Engineer: The target is a RelE/ParE family toxin from a type II toxin-antitoxin system of Longimicrobium sp.: MNDDVQVVPTEWFVRDVRRLSANLRARVDRRIRELGKKGWVASARSRDVAELDDGIWELRVLGQGTAFRVLFFLDPRYPGRRVVLMACVAKASMKKAHVMTSEIERAKARRAQWLPQEMTR

The starting binder, our current lead, is a nanobody, numbered sequentially: QVQLVESGGGLVQAGGSLRLSCAVSGRTFSDYNMGWFRQAPGKEREFVAGISSNGRLTYVADSAKGRFTISRDNAKNSVYLQMDSLKPEDTALYYCAAFSVILIVFEAREDEVSYWGQGTQVTVSS

Predicted structure:
Amino acid sequence: MNDDVQVVPTEWFVRDVRRLSANLRARVDRRIRELGKKGWVASARSRDVAELDDGIWELRVLGQGTAFRVLFFLDPRYPGRRVVLMACVAKASMKKAHVMTSEIERAKARRAQWLPQEMTR
Amino acid sequence: QVQLVESGGGLVQAGGSLRLSCAVSGRTFSDYNMGWFRQAPGKEREFVAGISSNGRLTYVADSAKGRFTISRDNAKNSVYLQMDSLKPEDTALYYCAAFSVILIVFEAREDEVSYWGQGTQVTVSS
Repeated sequence: MNDDVQVVPTEWFVRDVRRLSANLRARVDRRIRELGKKGWVASARSRDVAELDDGIWELRVLGQGTAFRVLFFLDPRYPGRRVVLMACVAKASMKKAHVMTSEIERAKARRAQWLPQEMTR
Repeated sequence: QVQLVESGGGLVQAGGSLRLSCAVSGRTFSDYNMGWFRQAPGKEREFVAGISSNGRLTYVADSAKGRFTISRDNAKNSVYLQMDSLKPEDTALYYCAAFSVILIVFEAREDEVSYWGQGTQVTVSS
């Protein structure tokens, strides 16, 4: 059985990453590539990811002095085989409760917009 | 299994245009991100352009930005590279590639390619 994971960026995610410095983009890029190569089951066991709320997940990206979270969901059409990247946010901005809730709700809204477009294609 | 067959290469004068095509056979063409790499004699193979599986995100390497356009037609299981304003430096063997992991913000890497085509030669004379 093929346990490879396809990683699909959204235009929102690309916009977030383009605002990062080259070094930070490289760190985010490396973690995403690692997720794709390891597969979903292995990534979940290694605690690289955590579910935040209602199928919104985070991928932890650590760097010296800087930490980010990549928000994603699993495409229900491809259980465990497709990760959809919705946002890349700084961990410091997520420590405040209202900012964390806002980022999660934004990710849910993005998912609700993205899925119908993909399902009609 | 996925098979990739490139076409459209040839000899062209500098300033000219070519359109490369990549016919993709096998299951699930629409599941793959697709792209083009090229290799000039004596050089490392380099990423040229990529397109996401749904066609909405594209990336073109700096050396080709503004001159090359990548597109895909999922109904025809095909990927295209339109090359305009060709320069002698564009002379290379061009490969179609399919990959399951890609961040279109950055160039795709060779070790992320799941399937390669055999390549089509593009030669640009001065």

Where does it sit?

Analyst: Its CDR3 loop lies between the target's Gln6–Pro9 strand and helices bearing Val14, Asp29 and Arg33, with CDR1 and CDR2 alongside. All structures and outcomes here are computed, and real binding may differ.

Engineer: How's binding affected by Ser53Glu, Ile102Glu and Ala108Trp? Ser53 has no steady contact, Ile102 grazes target Val7 and Pro9, and Ala108 grazes target Arg33.

Analyst: Very negatively, by prediction, with no reliable pose. Glu102 may put charge in a nonpolar spot.

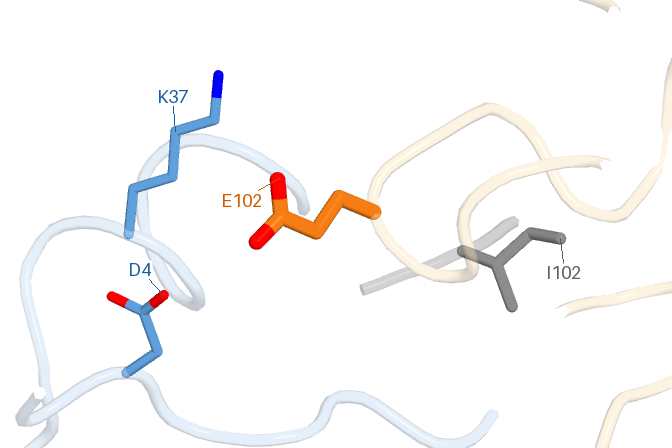
Ile102Glu near target Asp4 and Lys37, with the old side chain gray, the new orange and target residues blue. Only one of the repeated predictions is pictured each time, with dashes for its possible hydrogen bonds; the text follows the consensus of the predictions, so the two can differ.

Engineer: Are Leu103Val, Phe106Leu and Arg109Tyr bad news? The old residues rest against the target: Leu103 on Asp29 and Ile32, Phe106 on Val17, Arg25 and Asp29, Arg109 on Arg33.

Analyst: Yes, predicted binding falls. The pose is uncertain, so contacts can't explain why.

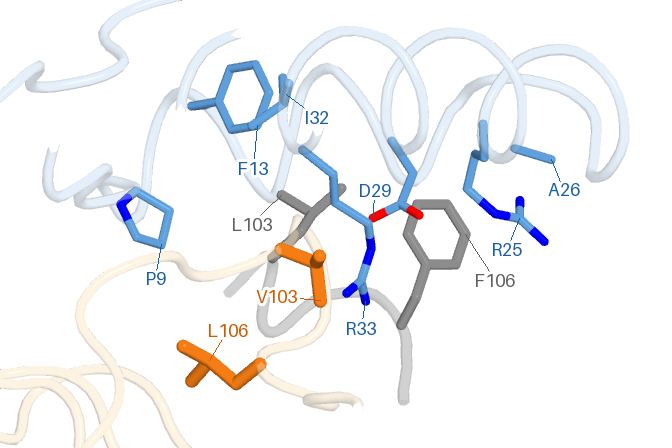
Leu103Val and Phe106Leu near target Arg25, Asp29 and Ile32.

Engineer: Are Asp31Gly, Ser100His and Ile102Val neutral? Asp31 bonds to target Gln6, Tyr78 and Arg82, Ser100 pairs backbones with target Val7, and Ile102 makes only glancing contact.

Analyst: No, they're modelled as detrimental, with no dependable pose. Glycine cannot form Asp31's salt bridge to target Arg82, which may contribute.

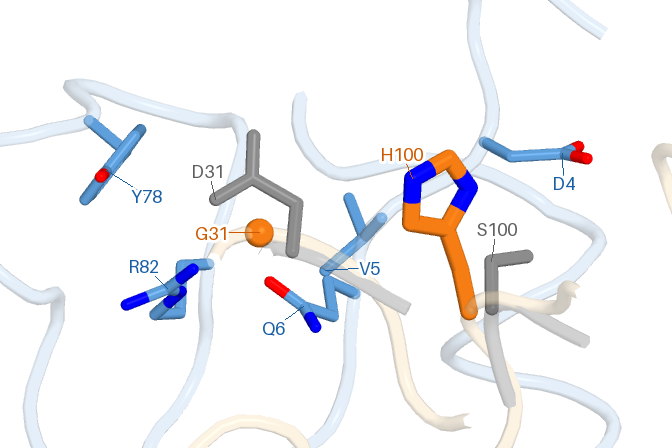
Ser100His and Asp31Gly near target Gln6, Tyr78 and Arg82.

Engineer: If we make Tyr32Phe, Asn33Asp and Arg109Leu, do we lose affinity? Tyr32 and Asn33 brush the target strand, while Arg109 lies against target Arg33.

Analyst: Yes, predicted affinity falls sharply and the pose is unresolved. Removing a like-charge pairing apparently isn't enough to help.

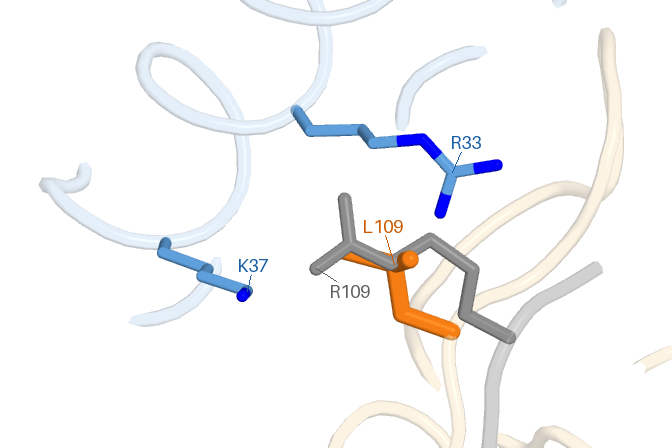
Arg109Leu near target Arg33 and Lys37.

Engineer: Sort Leu57Tyr, Val101Gln and Glu112Tyr together: stronger, weaker or no change. Leu57 covers target Pro9 to Glu11, Val101 touches target Val7 and Gly36, and Glu112 salt-bridges target Arg33.

Analyst: Much weaker, as modelled, with no trustworthy pose. Losing the salt bridge and making position 101 polar could both cost.

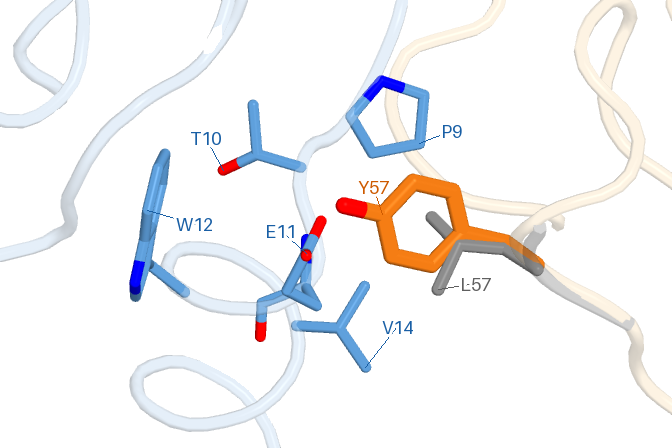
Leu57Tyr, laid onto the earlier design's pose, near target Pro9, Thr10 and Glu11.

Engineer: How's binding affected by Leu57Val and Val105Phe? Leu57 still covers that stretch, and Val105 meets target Val14 and Val17.

Analyst: It isn't, really, in the prediction. Val57 touches target Pro9 and Val14, while Phe105 reaches target Val17, Arg18 and Arg25. This looks like an even trade, and the current lead stays.

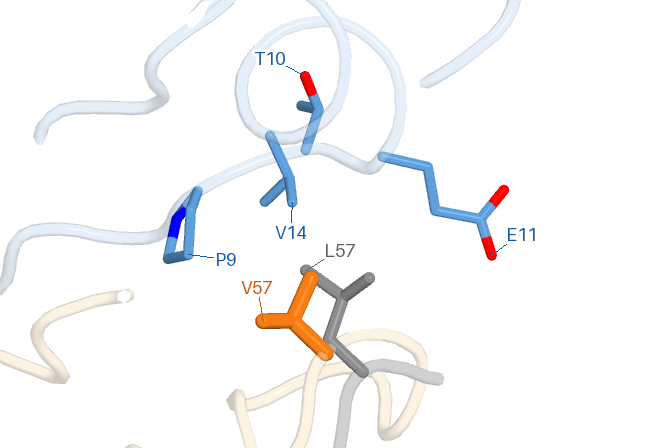
Leu57Val near target Pro9 and Val14.

Engineer: Are Ser100Ile and Phe106Leu bad news? Ser100 pairs with target Val7, and Phe106 leans on target Val17, Arg25 and Asp29.

Analyst: Yes, predicted binding is far weaker. With no credible pose, I can't single out either substitution.

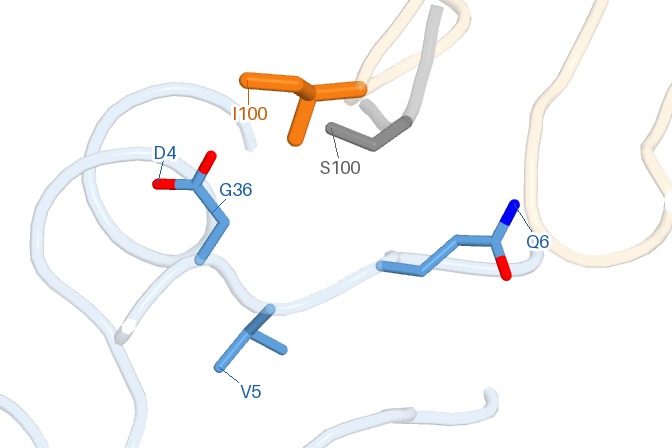
Ser100Ile near target Asp4, Val5 and Gln6.

Engineer: Are Leu57Thr, Ile102Leu and Asp111Pro neutral? Leu57 and, lightly, Ile102 touch target Pro9, and Asp111 salt-bridges target Lys37.

Analyst: No, they're expected to be very detrimental, and the pose is uncertain. Proline removes the charge and may distort CDR3.

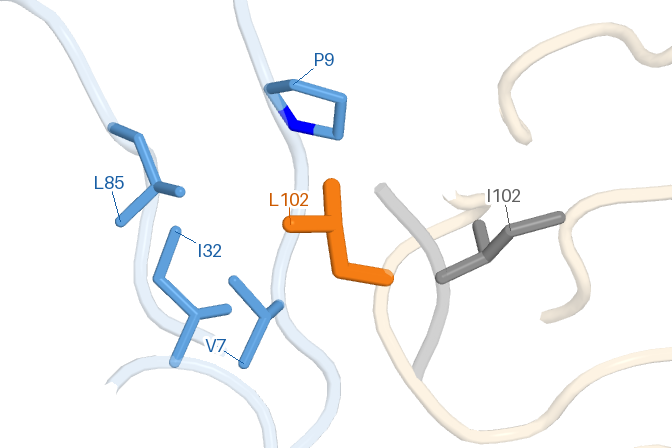
Ile102Leu near target Val7, Pro9 and Ile32.

Engineer: If we make Phe29Ser, Asn54Pro and Ser100Arg, do we lose affinity? Phe29 has no steady contact, Asn54 hydrogen-bonds target Glu118, and Ser100 has its backbone pairing.

Analyst: No, we gain predicted affinity, and this mutant becomes the current lead. Arg100 keeps the pairing and adds a salt bridge to target Asp4. Pro54 rests on target Glu118, while Ser29 makes no lasting contact. Binder Asn33 and Ser53 gain hydrogen bonds to target Val7 and Arg82, respectively. The added polar contacts may explain it, though no substitution is isolated.

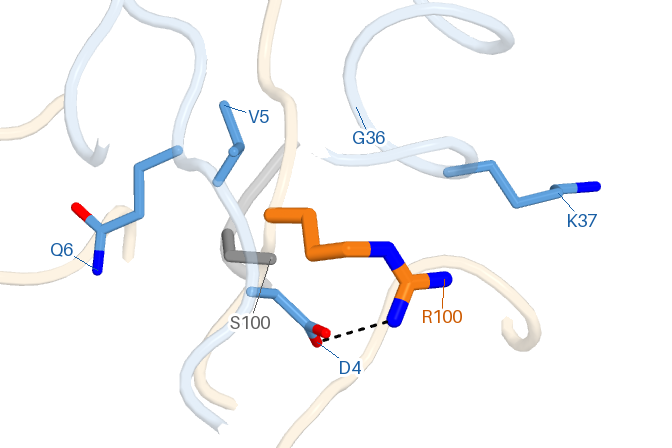
Ser100Arg near target Asp4, Gln6 and Lys37.

Engineer: Sort Ser52Tyr, Val101Tyr and Ile102Phe into stronger, weaker or no change. Val101 sits on target Val7, while Ser52 and Ile102 skim the same strand.

Analyst: Weaker, by prediction. Tyr52 meets target Pro9, Tyr101 reaches target Gly36 and Lys37, and Phe102 lies on target Arg33. But binder Ser53 loses target Arg82, and Leu103 loses target Ile32. Three new rings together may crowd the interface.

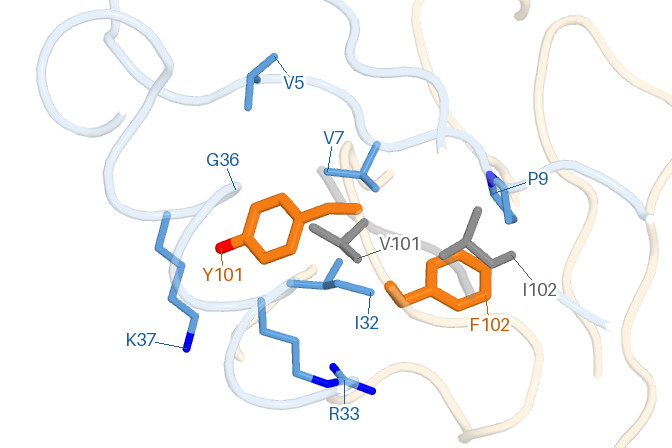
Val101Tyr and Ile102Phe near target Val7, Arg33 and Lys37.

Engineer: How's binding affected by Arg27Phe, Ile104Thr and Arg109Thr? Arg27 grazes target Met1, Ile104 rests on target Pro9 and Val14, and Arg109, beside target Arg33, now salt-bridges target Asp29.

Analyst: Negatively, as computed. Phe27 holds no contact, and both threonines only brush the target. The lost salt bridge and thinner packing are plausible causes.

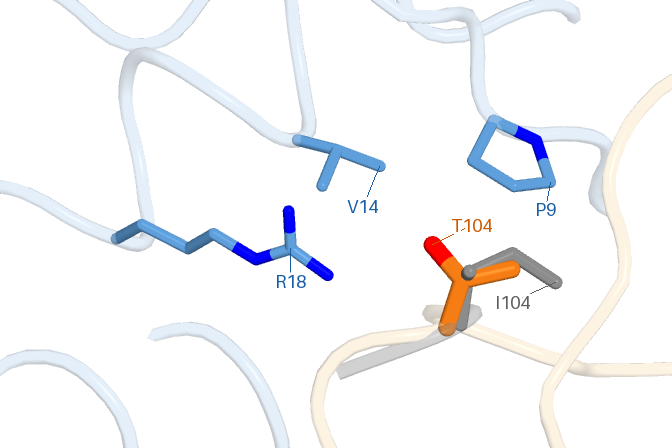
Ile104Thr near target Pro9, Val14 and Arg18.

Engineer: Are Ile102Phe, Leu103Asp and Ile104Thr bad news? Ile102 skims the target strand, Leu103 touches target Asp29 and Ile32, and Ile104 covers target Pro9 and Val14.

Analyst: No, they're predicted good news, and this mutant is now the current lead. Phe102 lies on target Pro9 and pairs backbones with target Val7, Thr104 touches target Val14, and binder Val101 gains target Ile32. That seems to outweigh Asp103 sitting near target Asp29, and Arg100 losing its salt bridge. Phe102 and Thr104 each appeared in weaker mutants, so context probably matters.

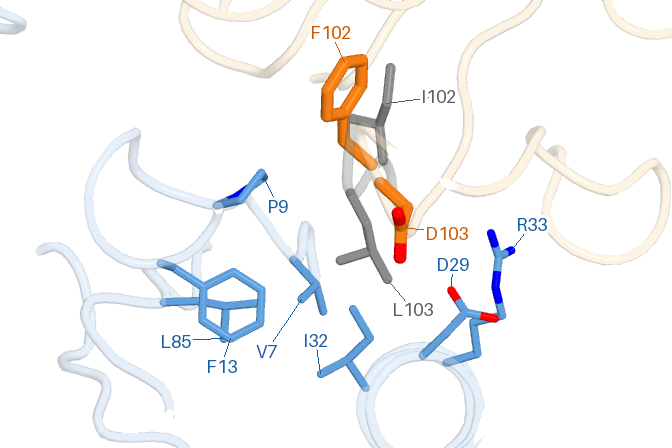
Leu103Asp and Ile102Phe near target Val7, Pro9 and Asp29.

Engineer: Are Ser53Pro, Arg100Asn and Ser114Leu neutral? Ser53 hydrogen-bonds target Arg82, Arg100 pairs with target Val7, and Ser114 has no steady contact.

Analyst: No, they're modelled as strongly detrimental. Pro53 meets target Val8, Asn100 keeps the pairing and bonds to target Val5, and Leu114 stays clear. Binder Tyr32 and Asn33 both lose target Gln6, which may be the cost.

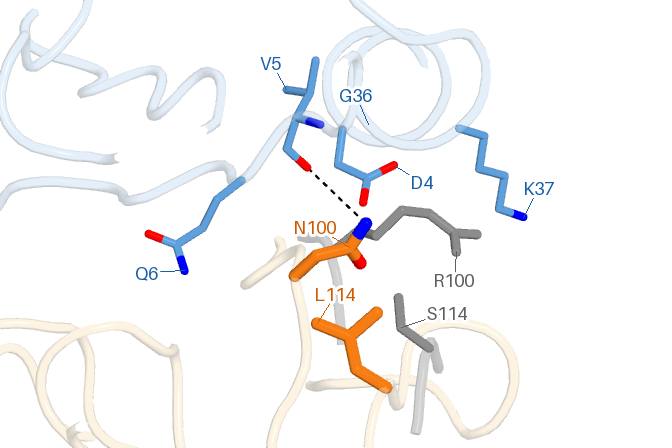
Arg100Asn and Ser114Leu, with target Val5 and Gln6.

Engineer: If we make Arg100Asn, Phe106Leu and Glu112Asp, do we lose affinity? Arg100 has that same pairing, Phe106 lies on target Arg25, Ala26 and Asp29, and Glu112 salt-bridges target Arg33.

Analyst: No, predicted affinity is about kept, and the current lead stays. Asn100 and Asp112 preserve those bonds, and Leu106 moves to target Pro9 and Val14. Binder Asp103 gains a salt bridge to target Arg33 while Arg109 loses its own to target Asp29, so the changes may cancel.

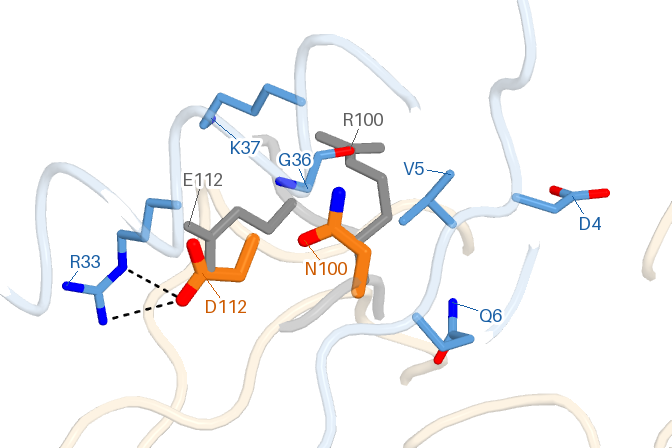
Arg100Asn and Glu112Asp near target Arg33, Gly36 and Lys37.

Engineer: Stronger, weaker or no change for Ser53Arg, Arg100Asn and Glu107Gln? Ser53 bonds to target Arg82, Arg100 to target Val7, and Glu107's backbone to target Arg33.

Analyst: Much weaker, by prediction, with no reliable pose. Arg53 may repel target Arg82, though glutamate here also belonged to a much weaker mutant, so size could matter.

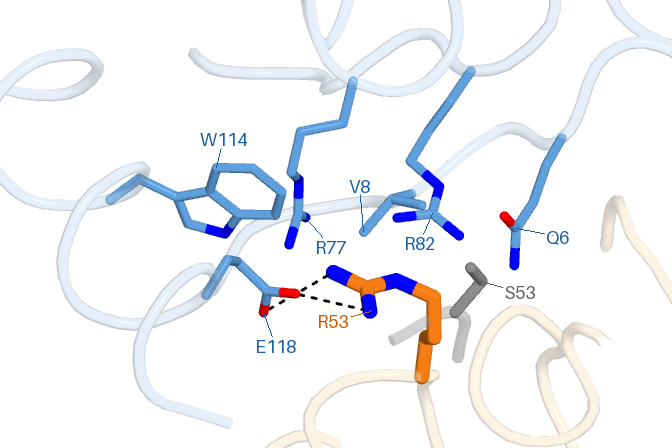
Ser53Arg near target Val8, Arg77 and Arg82.

Engineer: How's binding affected by Ser53Pro and Phe106Leu? Ser53 still bonds to target Arg82, and Phe106 still lies on target Arg25, Ala26 and Asp29.

Analyst: Positively, as modelled, making this the current lead. Pro53 nestles against target Val8 and Arg82, and Leu106 against target Pro9 and Val14. Binder Asp103 gains the bridge to target Arg33 and Thr104 reaches target Phe13, though Phe102 loses its backbone pairing. CDR3 seems to settle into a better fit. Both substitutions also appeared in weaker mutants, so their value probably depends on the surrounding residues.

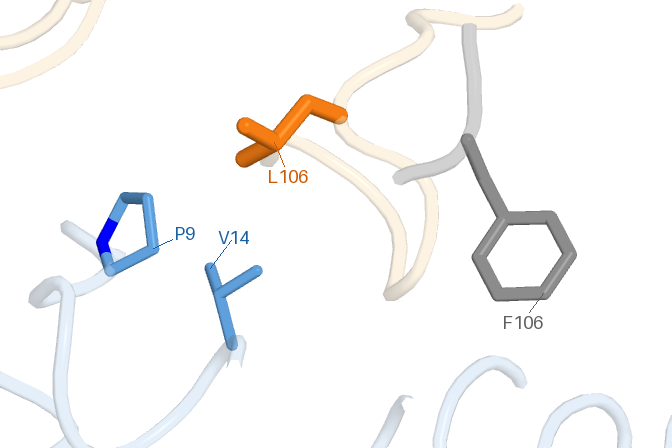
Phe106Leu near target Pro9 and Val14, with the old binder laid onto the new pose.

Engineer: Which design is best overall?

Analyst: That last mutant, which has a confident modelled interface and is predicted to bind far better than the start. It carries Phe29Ser, Ser53Pro, Asn54Pro, Ser100Arg, Ile102Phe, Leu103Asp, Ile104Thr and Phe106Leu: QVQLVESGGGLVQAGGSLRLSCAVSGRTSSDYNMGWFRQAPGKEREFVAGISPPGRLTYVADSAKGRFTISRDNAKNSVYLQMDSLKPEDTALYYCAAFRVFDTVLEAREDEVSYWGQGTQVTVSS

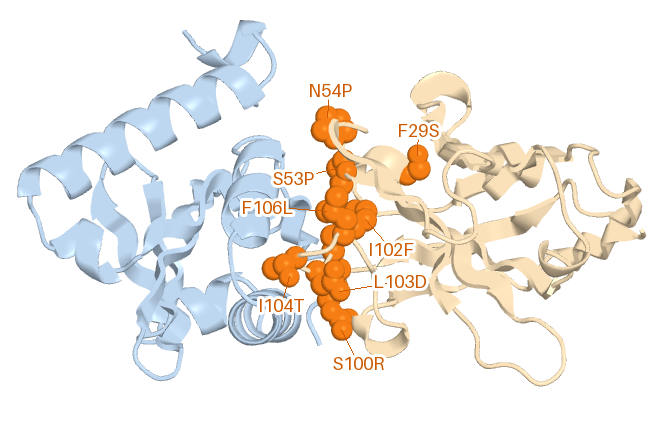
The final complex, target pale blue and binder pale orange, with side chains that differ from the start as orange spheres.

Engineer: So what does this target want?

Analyst: The predictions favor hydrogen bonds to its Gln6 and Val7, from binder Asn33 and the backbone at 99 and 100. They favor nonpolar side chains at binder 53, 57, 101, 102 and 106, covering target Val7 to Pro9, Val14 and Ile32, with Pro54 on target Trp114. Binder Thr104 suits a mixed pocket, touching target Phe13, Val17 and Val28 while hydrogen-bonding target Asp29. Acids at binder 103 and 112 pair with target Arg33 and Lys37, respectively.

The predictions disfavor large charged residues at binder 53, glutamine or tyrosine at 101, and replacing Asp31 or Arg109. Every substitution came with others, however, so these preferences are inferred from combinations.